# Fitting a minibinder to an F420-dependent oxidoreductase

The binder covers a mixed surface of strands, loops and helices, with a nonpolar patch lying between polar and charged side chains. This surface belongs to a TIGR03618 family F420-dependent PPOX class oxidoreductase from an Acidimicrobiia bacterium. The binder has 92 residues and meets it mainly through its second helix. All structures and outcomes here are a model's predictions, plausible but untested by experiment.

Target: MTEVLQQGRPADRLADDSVAWLTTVSADGQPQSSPVWFFWDGASLWLRSQSQAGKVRNIEGNSRVAIHLADDGRGGDIVTIEGQASFEDAPAELFDAYVAKYDEAIRTALGTTAEQLAADYPRTIRITPNRTRAW

Starting binder: MASEEEEEFARKARKFLRRALAELQQAPDDDDEDAVEEVLIQYAMFVLDLEKSSKSKKAKRSQSKPGRESFREMFRAMKKAVREKRERKKKQ

Co-folded model of the target and the binder:
Amino acid sequence: MTEVLQQGRPADRLADDSVAWLTTVSADGQPQSSPVWFFWDGASLWLRSQSQAGKVRNIEGNSRVAIHLADDGRGGDIVTIEGQASFEDAPAELFDAYVAKYDEAIRTALGTTAEQLAADYPRTIRITPNRTRAW
Amino acid sequence: MASEEEEEFARKARKFLRRALAELQQAPDDDDEDAVEEVLIQYAMFVLDLEKSSKSKKAKRSQSKPGRESFREMFRAMKKAVREKRERKKKQ
Repeated sequence: MTEVLQQGRPADRLADDSVAWLTTVSADGQPQSSPVWFFWDGASLWLRSQSQAGKVRNIEGNSRVAIHLADDGRGGDIVTIEGQASFEDAPAELFDAYVAKYDEAIRTALGTTAEQLAADYPRTIRITPNRTRAW
Repeated sequence: MASEEEEEFARKARKFLRRALAELQQAPDDDDEDAVEEVLIQYAMFVLDLEKSSKSKKAKRSQSKPGRESFREMFRAMKKAVREKRERKKKQ
């Protein structure tokens, strides 16, 4: 059930946390995890990636994915998500929200623009949760 | 004279980038773009965490830190190296 993601601390974590860990499965069945930026729109997580990234190829072959947020260092404060990934263009409002979430990182740390970031990472991935654990 | 925090940032950034470049040169071509995305995220979060931990750095908004400029140049060089490796593979 995914209702736990709609309110309380899990919803706050999805809104506020900068990094999540995405697990995708290779053609040979190997789970592979990597850190990602994401925007939570209340129903799905939205990510961007390079077209030739390994996670993109994995998702093209197997759309089943897992996401987890950082724990508290002792295995607590858990948000884990199983879901389906699809390649979709985000509505302009969602792209603007993604940019707003990472504005300081894009502008000051990376020294670039949202437009350049979108051009460099053109594959938009939507992850729709279907099973969640949080506490 | 650079602060202790700025020297530690520069040292960590150089070590991180040197290792990332070495790993990209040894990695299968299929994983290169994931590694570049990971480095970009790690760098951005490291810089933002460093700025949050130092109150005195807000007062110097008008100037870029040398370590950050050097890291951006190295990151661009790493992206270029990945692109050239991929292009050489196409010619074979």

Each design makes substitutions in the parent sequence, the best binder so far.

## 1. E33Y/E37R

Problem: In helix 2, binder Glu33 rests against target Gln50, Gln52 and Ala53. Binder Glu37 hydrogen-bonds to target Ser49 and the Gln50 backbone, touches Tyr121 and forms a salt bridge with Lys55. Does E33Y/E37R improve the binder?

Solution: It appears not; predicted binding worsens greatly, and the binder cannot be placed reliably. Arginine probably repels the lysine that glutamate attracts, though the tyrosine may contribute.

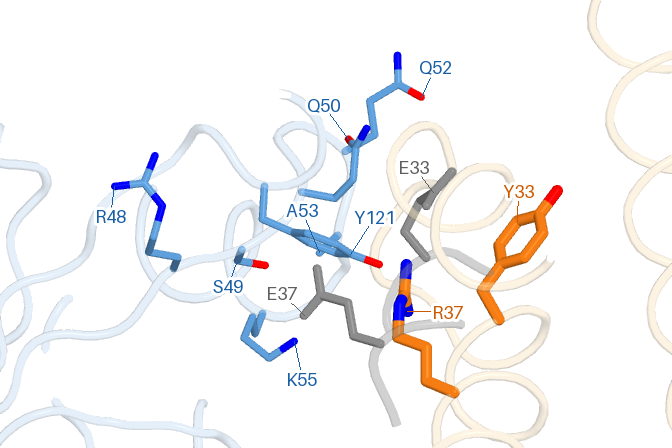
E33Y/E37R, overlaid on the parent's pose near target Gln50 and Lys55, with old side chains gray, new ones orange and target residues blue. Dashes in these pictures mark polar contacts in a single prediction; a bond that most other predictions lack is treated as absent in the text.

## 2. E37D/R72T

Problem: Binder Glu37 pairs with target Lys55, while Arg72, in helix 3, hydrogen-bonds to the backbone of target Thr108 and Ala109. Is the E37D/R72T variant a poorer binder than the parent sequence?

Solution: No, it is predicted to be about equivalent, and the parent stays. Asp37 keeps the salt bridge and hydrogen-bonds to target Gln50 and Tyr121, while Thr72 makes no lasting contact. Retaining the negative charge may be what counts.

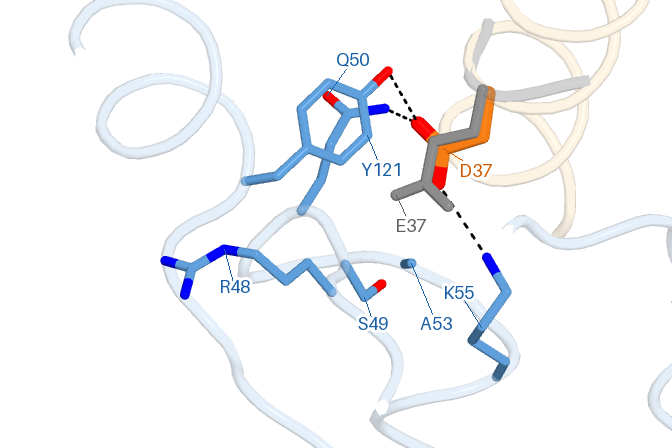
E37D near target Gln50, Lys55 and Tyr121.

## 3. E37Y/R72Q

Problem: The same binder residues change, giving up the acid facing target Lys55 and the arginine reaching Thr108 and Ala109. Does binding get worse or better with E37Y/R72Q?

Solution: Worse, most likely, with no dependable pose. Since the previous design tolerates losing Arg72, suspicion falls on the bulky, uncharged Tyr37.

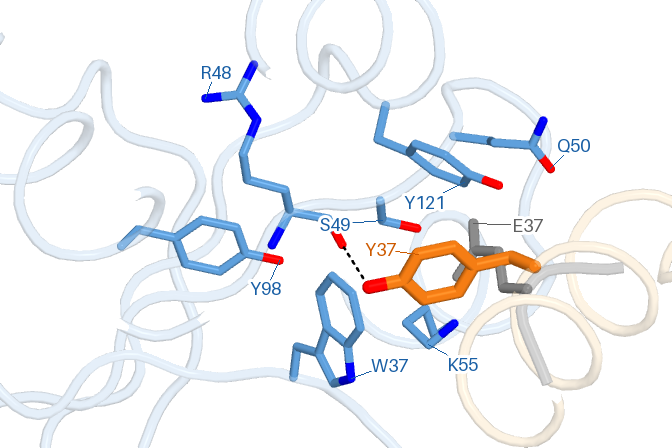
E37Y among target Trp37, Arg48, Lys55 and Tyr121.

## 4. E51R/Q63I

Problem: Binder Glu51, in helix 2, sits near the like charge of target Glu104. Gln63, in helix 3, has no regular partner. What would you expect E51R/Q63I to do to binding?

Solution: Probably strengthen it, and this becomes the parent sequence. Arg51 lies against target Thr108, and Ile63 stays clear. Binder Arg68 gains contact with target Gly111, while binder Lys79 loses its salt bridge to Asp120. Relief of charge repulsion is the likeliest reason for the gain.

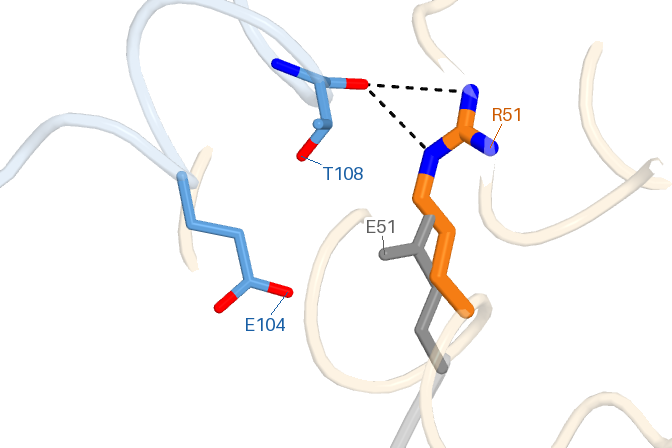
E51R beside target Glu104 and Thr108.

## 5. D34M/I63K

Problem: Binder Asp34, in helix 2, touches target Ala53, hydrogen-bonds to the Gly54 and Lys55 backbone, and pairs with Lys55's charge. Ile63 has no steady contact. How would you rate D34M/I63K?

Solution: Very harmful, most likely; the model finds no convincing pose. Methionine lacks the carboxylate behind those polar bonds, which plausibly explains the loss.

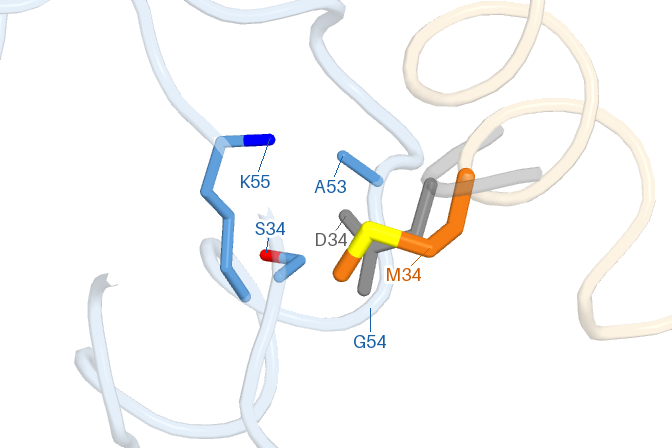
D34M near target Ala53, Gly54 and Lys55.

## 6. E33F/F75R

Problem: Binder Glu33 lies along target Gln50, Gln52 and Ala53, and Phe75, in helix 3, grazes Asp120 and Tyr121. Is the binder improved by E33F/F75R?

Solution: It appears not; modelled binding worsens. Yet Phe33 keeps its neighbors and adds a backbone hydrogen bond to target Gln50, and Arg75 forms a salt bridge with Asp120. These contacts do not explain the decline.

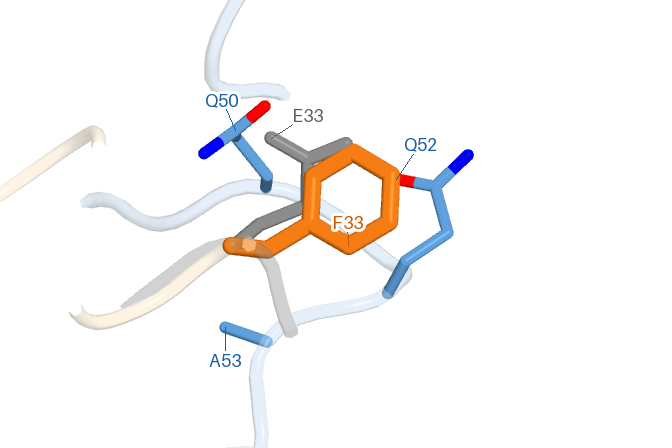
E33F against target Gln50, Gln52 and Ala53.

## 7. E37S/K79Y

Problem: Binder Glu37 links target Ser49 and Lys55, whereas Lys79, in helix 3, now only brushes Gln50. Does E37S/K79Y make a poorer binder?

Solution: Yes, a far poorer one in the prediction, with no trustworthy placement. Serine is short and uncharged, so it probably cannot replace the acid, though Tyr79 may also cost something.

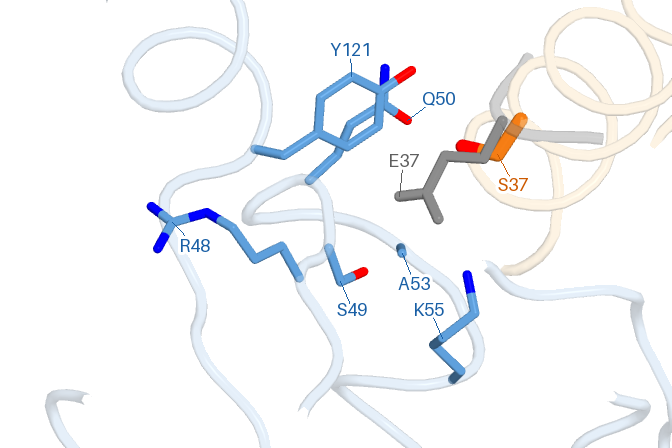
E37S near target Ser49, Lys55 and Tyr121.

## 8. E38D/G67A

Problem: Binder Glu38, in helix 2, touches Ser34 and Pro35 on a target strand. Gly67, in helix 3, has no steady partner. Is binding worse or better with E38D/G67A?

Solution: Better, most likely, and both substitutions carry forward. Asp38 touches Pro35, and Ala67 skims target Thr108 and Ala109. Binder Asp31 gains a salt bridge to target Arg57, and binder Leu40 reaches target Trp37. The shorter acid may allow closer seating, or alanine may steady its helix.

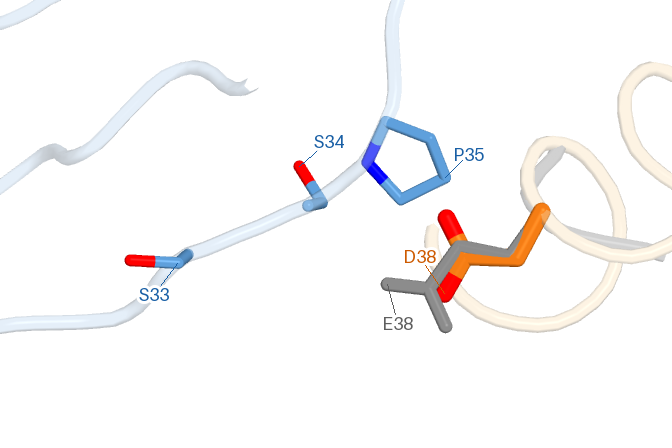
E38D beside target Ser34 and Pro35.

## 9. A44L/K79Q

Problem: Binder Ala44, in helix 2, nestles against target Trp37 and Leu110, while Lys79 brushes Gln50. What, if anything, should A44L/K79Q do to binding?

Solution: Probably weaken it severely, leaving the pose uncertain. Leucine suits nonpolar surroundings but may be too large here. The effect of Gln79 cannot be separated out.

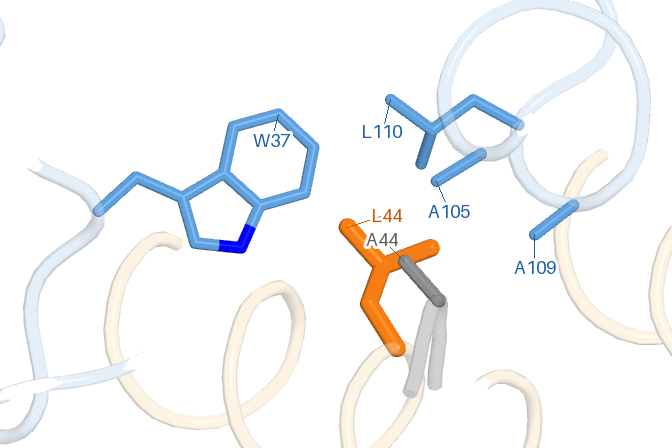
A44L near target Trp37, Ala109 and Leu110.

## 10. E37Q/A44K

Problem: Binder Glu37 engages target Ser49 and Lys55, and Ala44 meets target Trp37 and Leu110. What rating would you give E37Q/A44K?

Solution: Very harmful, most likely, with no credible pose. Glutamine removes the charge facing Lys55, and lysine brings a long, charged chain to a nonpolar spot. Either could be enough.

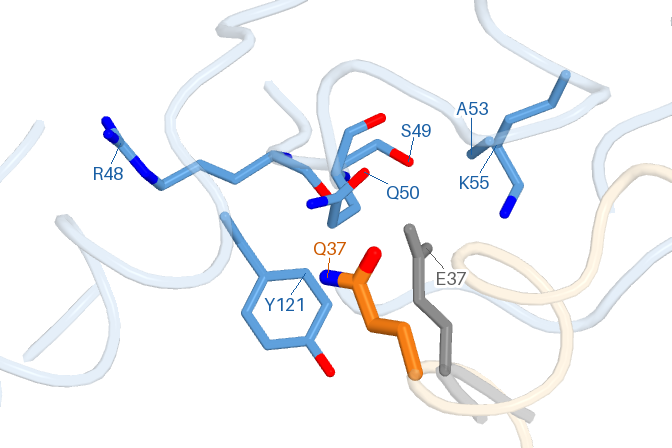
E37Q, overlaid on the parent's pose, near target Ser49, Lys55 and Tyr121.

## 11. D34N/F75G

Problem: Binder Asp34 holds target Gly54 and Lys55, and Phe75 lightly touches Asp120 and Tyr121. Does D34N/F75G improve the binder?

Solution: It appears not; predicted binding falls sharply. Asn34 touches Gly54 and hydrogen-bonds to Lys55 but loses the salt bridge and backbone bonds. Gly75 loses contact, and binder Asp31, Leu40 and Ala44 each shed interactions. The missing charge probably matters, and glycine may also loosen helix 3.

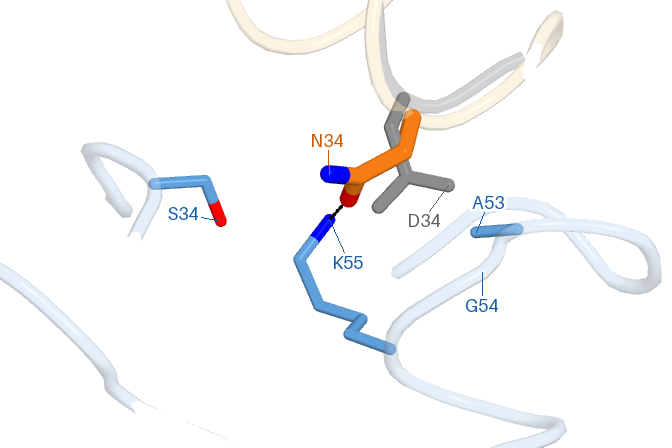
D34N near target Gly54 and Lys55.

## 12. V47I/A67R

Problem: Binder Val47, in helix 2, rests on target Ala109, and Ala67 skims Thr108 and Ala109. Is V47I/A67R a poorer binder than the parent sequence?

Solution: Yes, it is predicted to be poorer. Ile47 still meets Ala109, but Arg67 finds no partner. Binder Leu40 leaves target Trp37, and binder Arg68 leaves Thr108. Extra bulk at either substituted position may shift the helices.

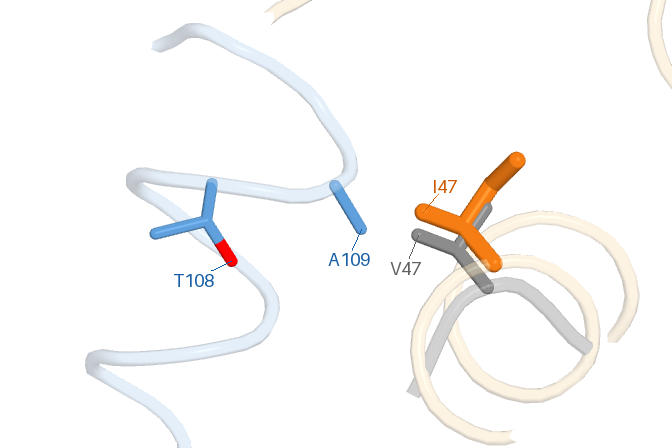
V47I beside target Thr108 and Ala109.

## 13. D38W/L48W

Problem: Binder Asp38 touches target Pro35, and Leu48, in helix 2, lies against Glu104 and Ala105. Does binding get worse or better with D38W/L48W?

Solution: Worse, most likely. The tryptophans keep those partners, but binder Glu37 loses its hydrogen bonds to target Ser49 and the Gln50 backbone. The large rings may lever helix 2 out of position.

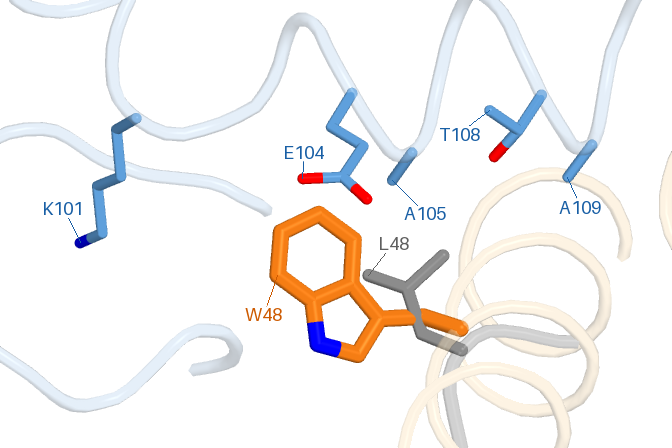
L48W near target Lys101, Glu104 and Ala105.

## 14. A22E/R68Q

Problem: Binder Ala22, in helix 1, makes no steady contact, while Arg68, in helix 3, leans on target Thr108 and Gly111. What do you expect A22E/R68Q to do to binding?

Solution: Probably strengthen it, making this the parent sequence. Gln68 keeps those contacts and hydrogen-bonds to the backbone of target Arg107 and Thr108. Glu22 stays clear, and binder Asp31 loses its salt bridge to Arg57. The glutamine's new bonds are the likelier source of the gain.

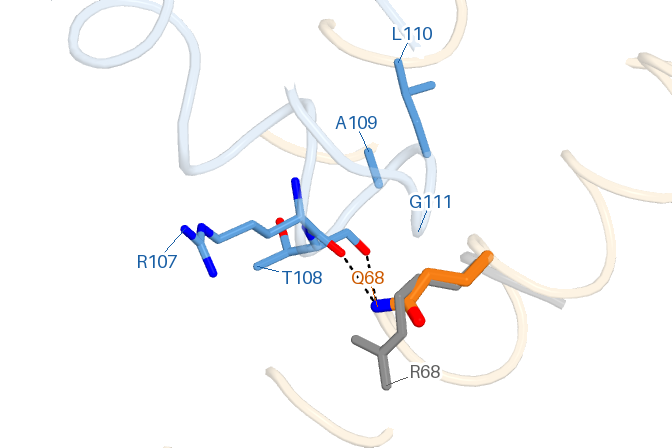
R68Q beside target Arg107, Thr108 and Gly111.

## 15. V36I/D38L

Problem: In helix 2, binder Val36 grazes target Tyr121, and Asp38 touches Pro35. How do you rate V36I/D38L?

Solution: Harmful, most likely. Both new residues keep the same neighbors, but binder Glu37 parts from target Ser49, as it does in design 13. This suggests that a bulky nonpolar residue at binder position 38 disturbs the adjacent acid.

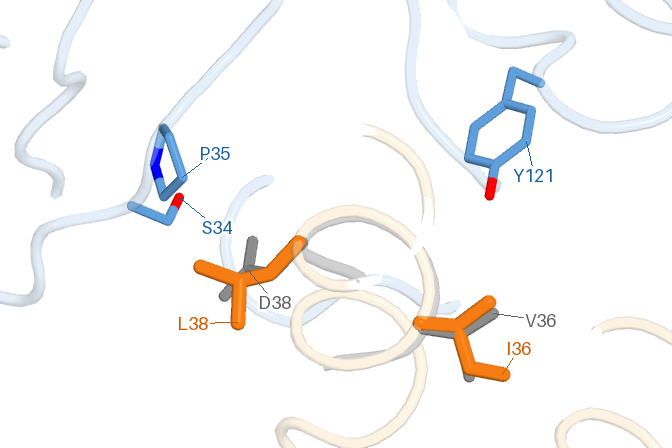
V36I/D38L near target Ser34, Pro35 and Tyr121.

## 16. Q42G/K79M

Problem: Binder Gln42, in helix 2, only just reaches target Pro35, and Lys79 brushes Gln50. Is the binder improved by Q42G/K79M?

Solution: It appears not; computed binding is much worse. Neither new residue holds a contact, binder Leu40 leaves target Trp37, and binder Arg51 loses a hydrogen bond to Thr108. Glycine may destabilize the main binding helix, although every design that replaces Lys79 also fares badly.

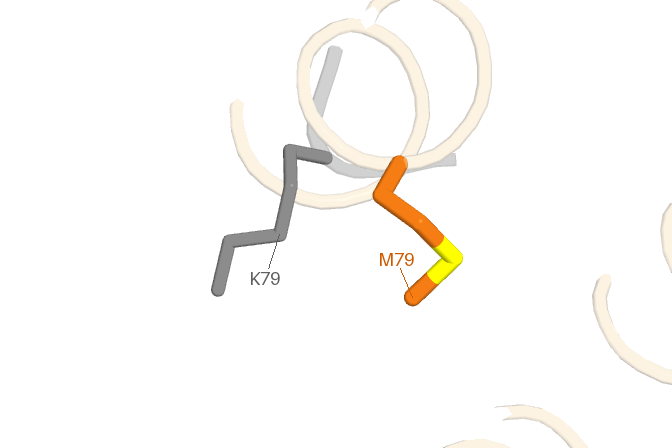
K79M, with the parent binder overlaid on the new pose and no target residue near enough to draw.

## What this target wants

Design 14 is the best overall, with a confidently modelled interface and far better predicted binding than the starting sequence. It carries A22E/E38D/E51R/Q63I/G67A/R68Q.

Final binder: MASEEEEEFARKARKFLRRALEELQQAPDDDDEDAVEDVLIQYAMFVLDLRKSSKSKKAKRSISKPAQESFREMFRAMKKAVREKRERKKKQ

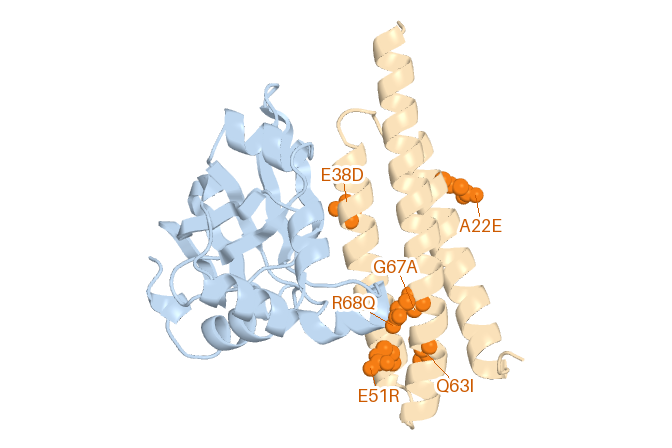
The final complex, with the target pale blue, the binder pale orange and the substituted side chains as orange spheres.

Substitutions come in pairs, so lessons about single positions are inferences. The predictions favor acids at binder positions 34 and 37, both paired with target Lys55: aspartate at 34, and glutamate or aspartate at 37. They also favor a nonpolar face of binder Leu40, Ile41, a small Ala44, Met45 and Val47 over target Val19, Trp37, Ala109 and Leu110.

Around this core, the preferred binder residues are a short acid at 38, glutamine at 68 to bond with the target backbone, and arginine at 51, which in the final model pairs with target Glu104.

The predictions argue against neutralizing or reversing the acids at 34 and 37, adding bulk at 38 or 44, and putting glycine into the contacting helices. Replacing binder Lys79 also calls for caution, despite its slight contact.